Tuning a nanobody against integron cassette protein VCH-CASS1

The target is an integron cassette protein from Pseudomonadota containing a VCH-CASS1 chain domain.

Target sequence: MAITAKDVEELHTYAEGVMGRADHHAGKVKGIALALLGGIIWRGEPDTIRIRRFAGSPANMLWVNIGGKTYVFAYNHTAEKIEIRDRTQTGAVLHSFDDANTAADIEAAFRAL

Starting nanobody, numbered sequentially along the chain: EVQLVESGGGVVQPGGSLRLSCAASGFTIRNNTLYWYRQAAGIERELIASISITGRTYYVDSVKGRFTISRDNSENTMYLQMNSLRAEDTGLYYCAADDWEKIDDDDYSYWGQGTLVTVSS

All structures here are model-generated, and the binding effects are predicted from them rather than measured.

1. With R56K, the nanobody's association with the target is predicted to improve. In the CDR2 loop, arginine rests against target E45, while lysine also reaches target G67 and G68. Binder Y108 picks up contact with target Q89 too. Lysine keeps a positive charge near the glutamate, and its slimmer tip may fit better beside the glycines. This mutant becomes the current lead.

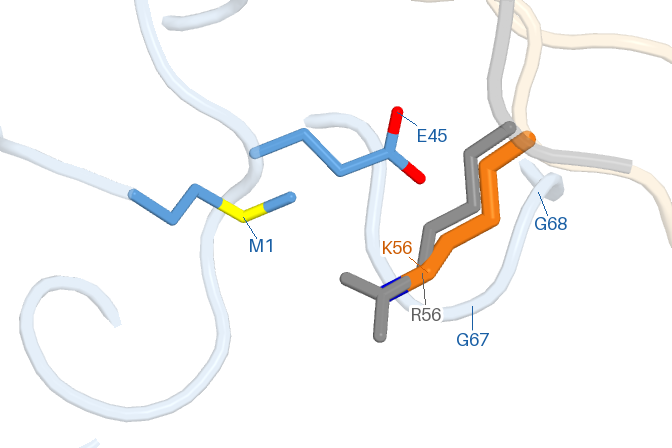
R56K beside target E45, G67 and G68, with the old side chain gray, the new one orange and target residues blue. The close-ups each come from a single predicted structure, whose polar contacts are dashed; the text follows the consensus of the predictions, so the two can differ.

2. Predicted binding after D98Y is sharply reduced. The aspartate, in CDR3, lies against target R87 and forms a salt bridge with it. Tyrosine trades that negative charge for a bulky ring, and either change could hurt. The mutant has no reliable modelled position, so its contacts are unknown.

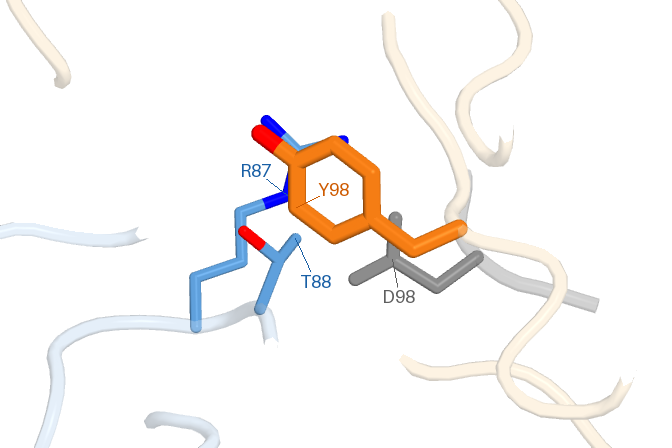
D98Y overlaid on the earlier design's pose, near target R87 and T88.

3. Next is I53F, and relative to the current lead, modelled binding deteriorates badly. This CDR2 isoleucine hydrogen-bonds to target N65 through its backbone, which phenylalanine could do in principle. The complex is too uncertain to inspect, but a rigid ring may need more room than the site offers.

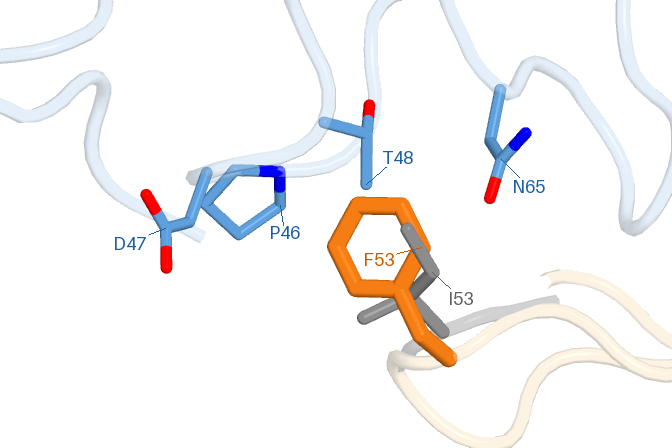
I53F placed on the earlier design's pose, with target P46, D47, T48 and N65.

4. For I53Y+Y58Q, the computed result is a large loss of binding against the current lead. Both swaps are in CDR2, where I53 bonds to target N65 and Y58 covers target G68 and K69. One position gains a ring as the other loses one. With no dependable structure, their effects cannot be separated.

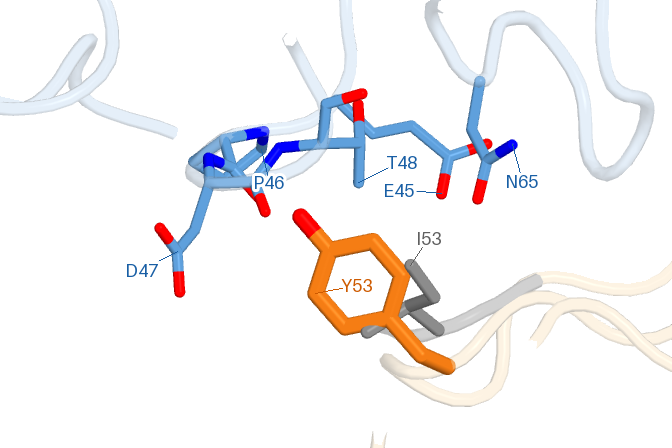
I53Y superimposed on the earlier design's pose, near target E45, T48 and N65.

5. With S50W, the association is expected to weaken greatly. The small CDR2 serine hydrogen-bonds to the backbone of target G68. Tryptophan removes that hydroxyl and probably obstructs such a close approach, although no trustworthy arrangement emerges to confirm a clash.

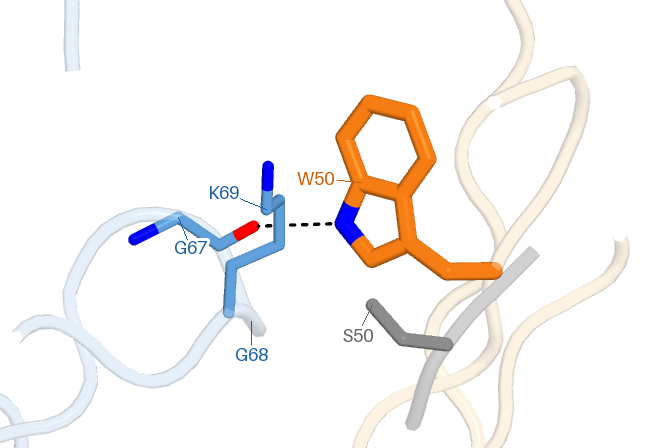
S50W next to target G67, G68 and K69.

6. Modelled binding after Y58E+W100L is far weaker, and the nanobody's placement is unclear. In the current lead, CDR3's W100 spreads across target T48, R50, W63, V64 and T70, while binder Y58 lies on target G68 and K69. Losing either aromatic surface could be costly, even with a glutamate that might attract the target's lysine.

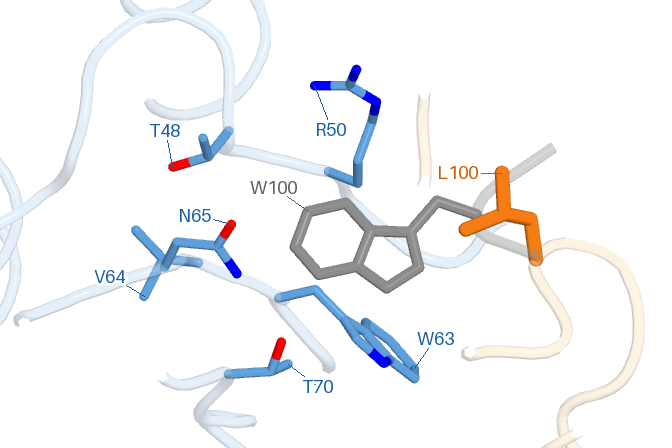
W100L laid onto the earlier design's pose, among target T48, R50, W63, V64, N65 and T70.

7. Next is D98W, and predicted binding falls far below the current lead's. Like tyrosine, tryptophan cannot reproduce the salt bridge to target R87. Aromatic rings can stack on arginine, but the model gives no credible complex in which to look for that.

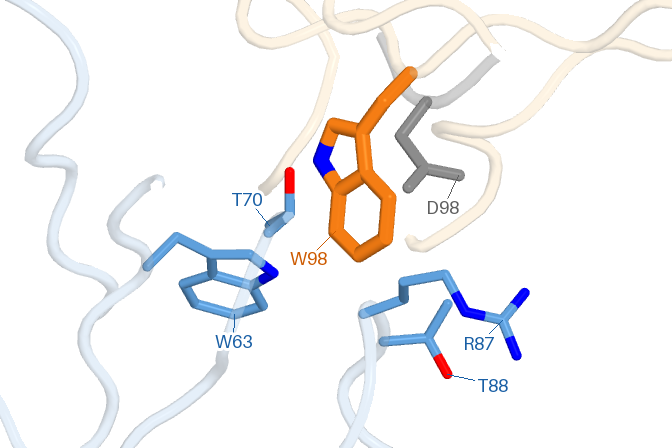
D98W with target W63, T70, R87 and T88.

8. For S52H, the computed result is a steep drop in binding. This CDR2 serine hydrogen-bonds to target E45 while tucked against target N65 and G68. Histidine can also form hydrogen bonds, but is plausibly too large for the niche. Where it would sit remains unresolved.

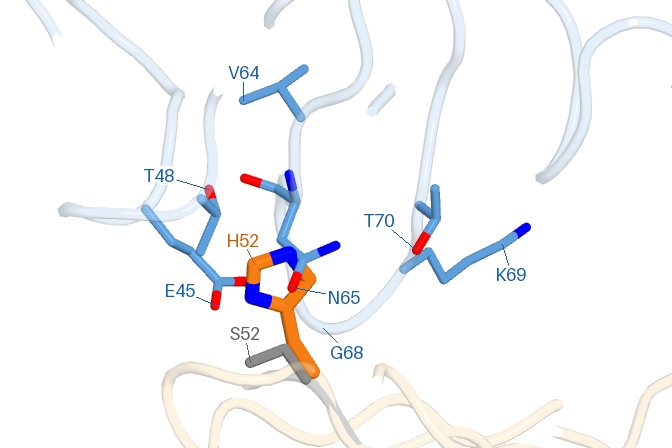
S52H overlaid on the earlier design's pose, near target E45, N65 and G68.

9. With Y35L, the modelled association deteriorates severely. The CDR1 tyrosine does two jobs, hydrogen-bonding to target T70 and leaning on target R87. Leucine has neither the hydroxyl nor the flat ring, which may be why no convincing bound structure appears.

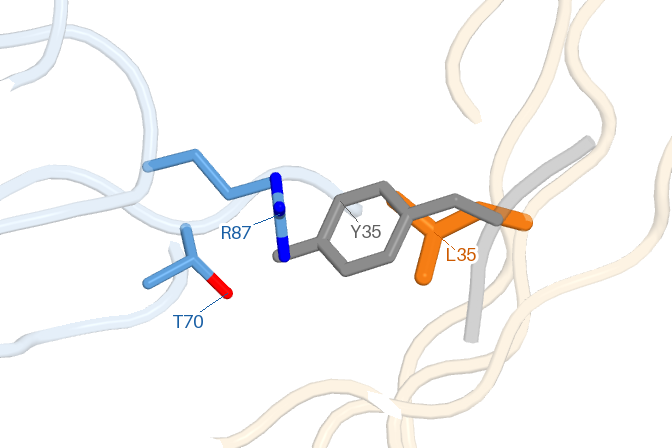
Y35L beside target T70 and R87.

10. Predicted binding after I51L+T54S is improved. Little changes at these CDR2 positions: residue 51 still only grazes target G68, and serine keeps threonine's hydrogen bond to target E45. Elsewhere, binder framework residue Y37 gains packing against target R87. The contacts do not reveal which swap helps, and both carry forward into the current lead.

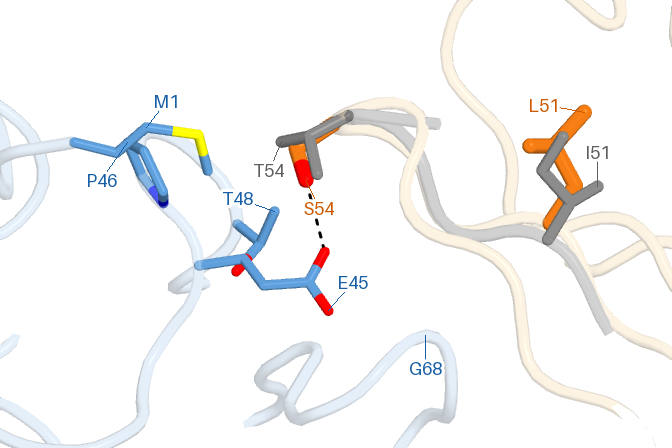
I51L+T54S with target E45, P46, T48 and G68.

11. Next is S54Y+D98E, and relative to the current lead, computed binding worsens greatly. Binder S54 bonds to target E45, and binder D98 pairs with target R87. Tyrosine keeps a hydroxyl and glutamate keeps the charge, but both extend farther. Either could spoil the spacing, though the mutant's geometry is too uncertain to tell.

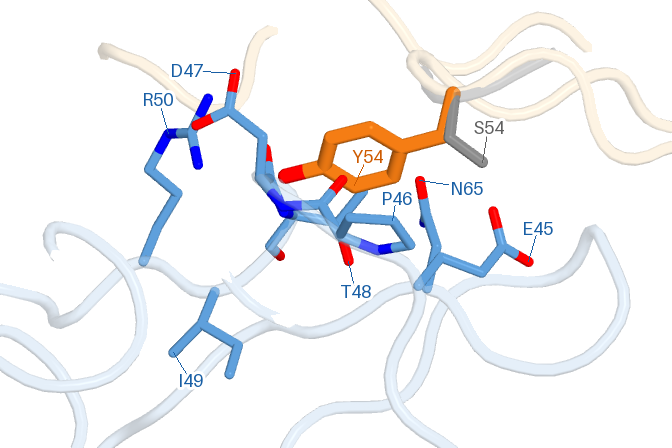
S54Y placed on the earlier design's pose, near target E45, P46, T48 and N65.

12. For T33R+I53V, the prediction is a large loss of binding, with no well-defined complex. CDR1's T33 hydrogen-bonds to target N65 and T70, and a long, charged arginine may not fit there. Valine shortens the side chain at binder position 53, whose backbone bonds to target N65, so it may share the blame.

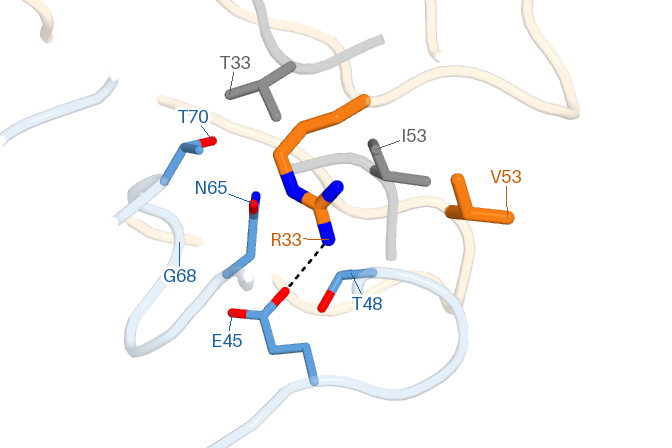
T33R+I53V with target T48, N65 and T70.

13. With Y58R, the association is predicted to become much weaker. Arginine replaces the ring lying on target G68 and K69, potentially putting one positive charge beside another. Repulsion and lost packing are both reasonable guesses, since the new contacts cannot be read reliably.

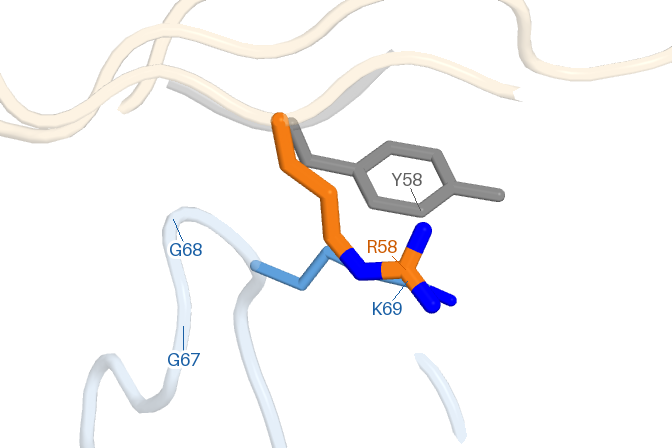
Y58R superimposed on the earlier design's pose, beside target G67, G68 and K69.

14. Computed binding after I53T+W100I is greatly reduced. Isoleucine at 100 retains contact with target T48 and R50 but gives up target W63, V64, N65 and T70. Threonine at 53 merely brushes target T48, and its backbone bond to target N65 is gone. Binder D105 and D106 also lose backbone bonds to target R52 and Q89, respectively. New contacts, including a salt bridge from binder E101 to target R50, apparently cannot compensate.

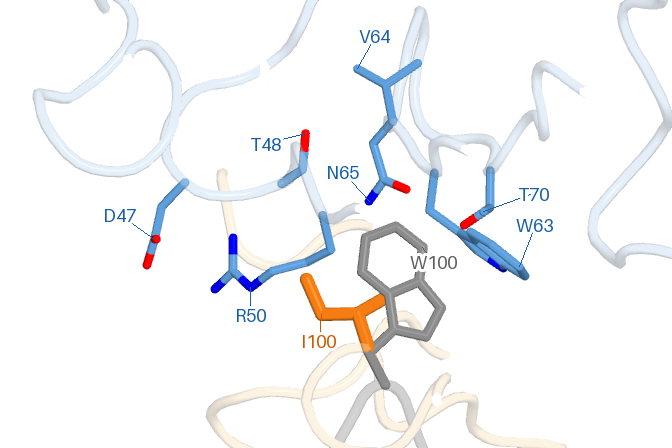
W100I among target T48, R50, W63, V64, N65 and T70.

15. Next is Y35L+Y58N, and modelled binding drops far below the current lead's. The swaps remove one ring from target T70 and R87 and another from target G68 and K69, leaving the binding geometry in doubt. Y35L was already damaging alone, so this says little about asparagine at 58.

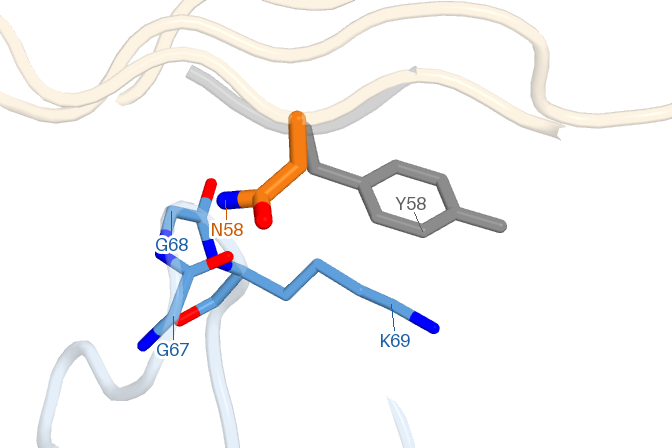
Y58N laid onto the earlier design's pose, with target G67, G68 and K69.

16. For D98N, the predicted result is a major loss of binding. Asparagine is nearly aspartate's size but neutral. The salt bridge disappears, leaving only glancing contact with target T70, R87 and T88. Other contacts shift, with binder S109 gaining a hydrogen bond to target R87 and binder Y58 and W100 losing some packing. Since bulk hardly changes, charge is probably what matters here.

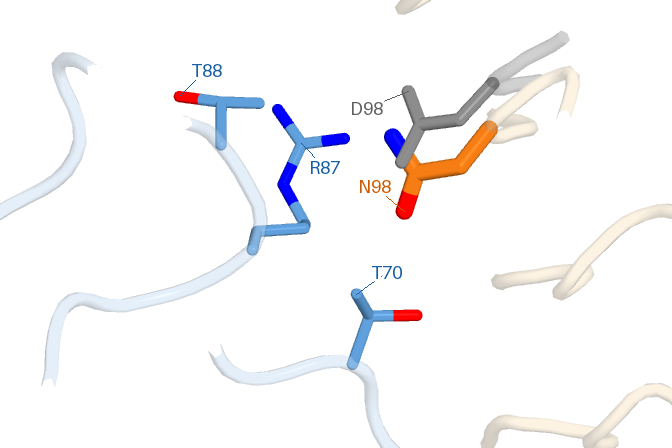
D98N near target T70, R87 and T88.

17. With T33H+W100M, the computed association deteriorates sharply. Histidine touches target T48 and keeps a hydrogen bond to target N65, but loses the one to target T70. Methionine covers only target R50 and W63, a fraction of tryptophan's footprint. Binder S52 and I53 also lose their hold on target N65, suggesting that the disturbance spreads into CDR2. Neither swap is isolated here.

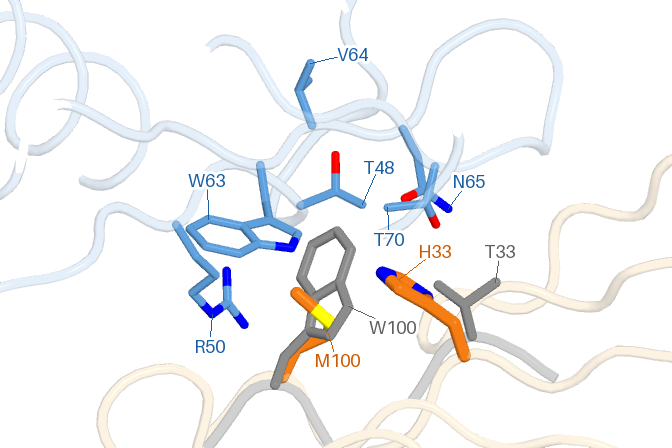
T33H+W100M with target T48, R50, W63, N65 and T70.

18. Predicted binding after I53L is improved, and the swap is kept. Leucine preserves the backbone bond to target N65 and adds packing against target T48. Meanwhile, binder W100 loses contact with that threonine, and binder T33 loses its hydrogen bonds to target N65 and T70. Leucine branches farther from the backbone than isoleucine, which may improve the fit without a ring's bulk, but these mixed changes only partly explain the gain.

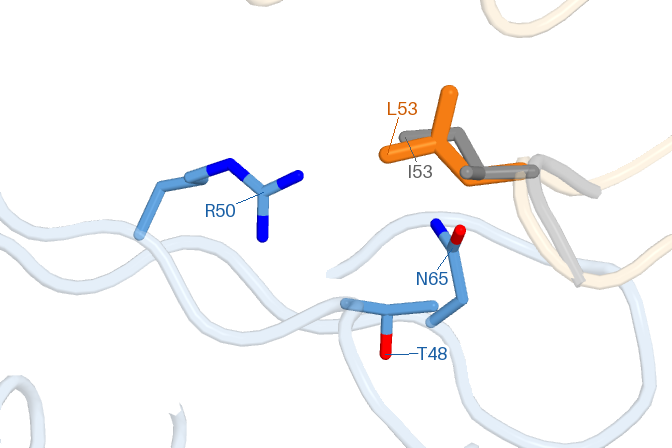
I53L beside target T48, R50 and N65.

The best design overall carries I51L+I53L+T54S+R56K. It is predicted to bind far better than the starting nanobody, and its interface is modelled with confidence.

Final sequence: EVQLVESGGGVVQPGGSLRLSCAASGFTIRNNTLYWYRQAAGIERELIASLSLSGKTYYVDSVKGRFTISRDNSENTMYLQMNSLRAEDTGLYYCAADDWEKIDDDDYSYWGQGTLVTVSS

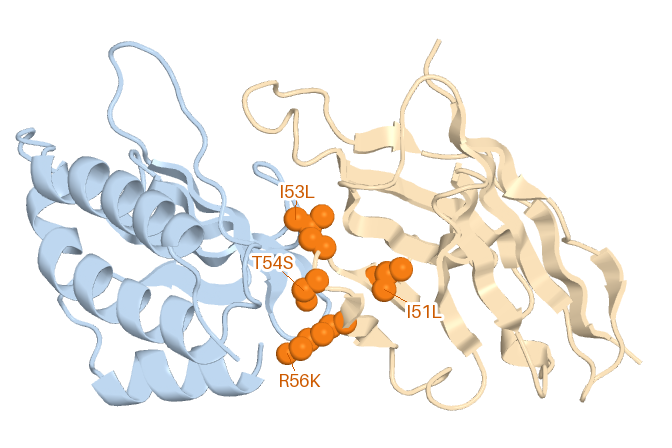
The whole final complex, with the target pale blue, the binder pale orange and side chains that differ from the start as orange spheres.

What does this target want from a binder? The predictions favor aspartate at binder position 98 to pair with target R87, supported by binder Y35 and Y37. They also favor broad aromatic surfaces, with binder W100 over the patch around target W63 and binder Y58 on target G68 and K69, although W100 was only ever replaced alongside another swap. Binder residues 103 to 106 and Y108, never varied, extend the interface across target R52, R53, W63 and Q89.

In CDR2, the predictions favor subtle adjustments: small serines at 50 and 52 for hydrogen bonds, leucine at 53 against target T48, and lysine at 56 beside target E45. Leucine at 51 and serine at 54 are supported as a pair. The changes to avoid are rings at 50, 52 or 53, loss of the charge at 98, and trading away the aromatic side chains at 35, 58 and probably 100.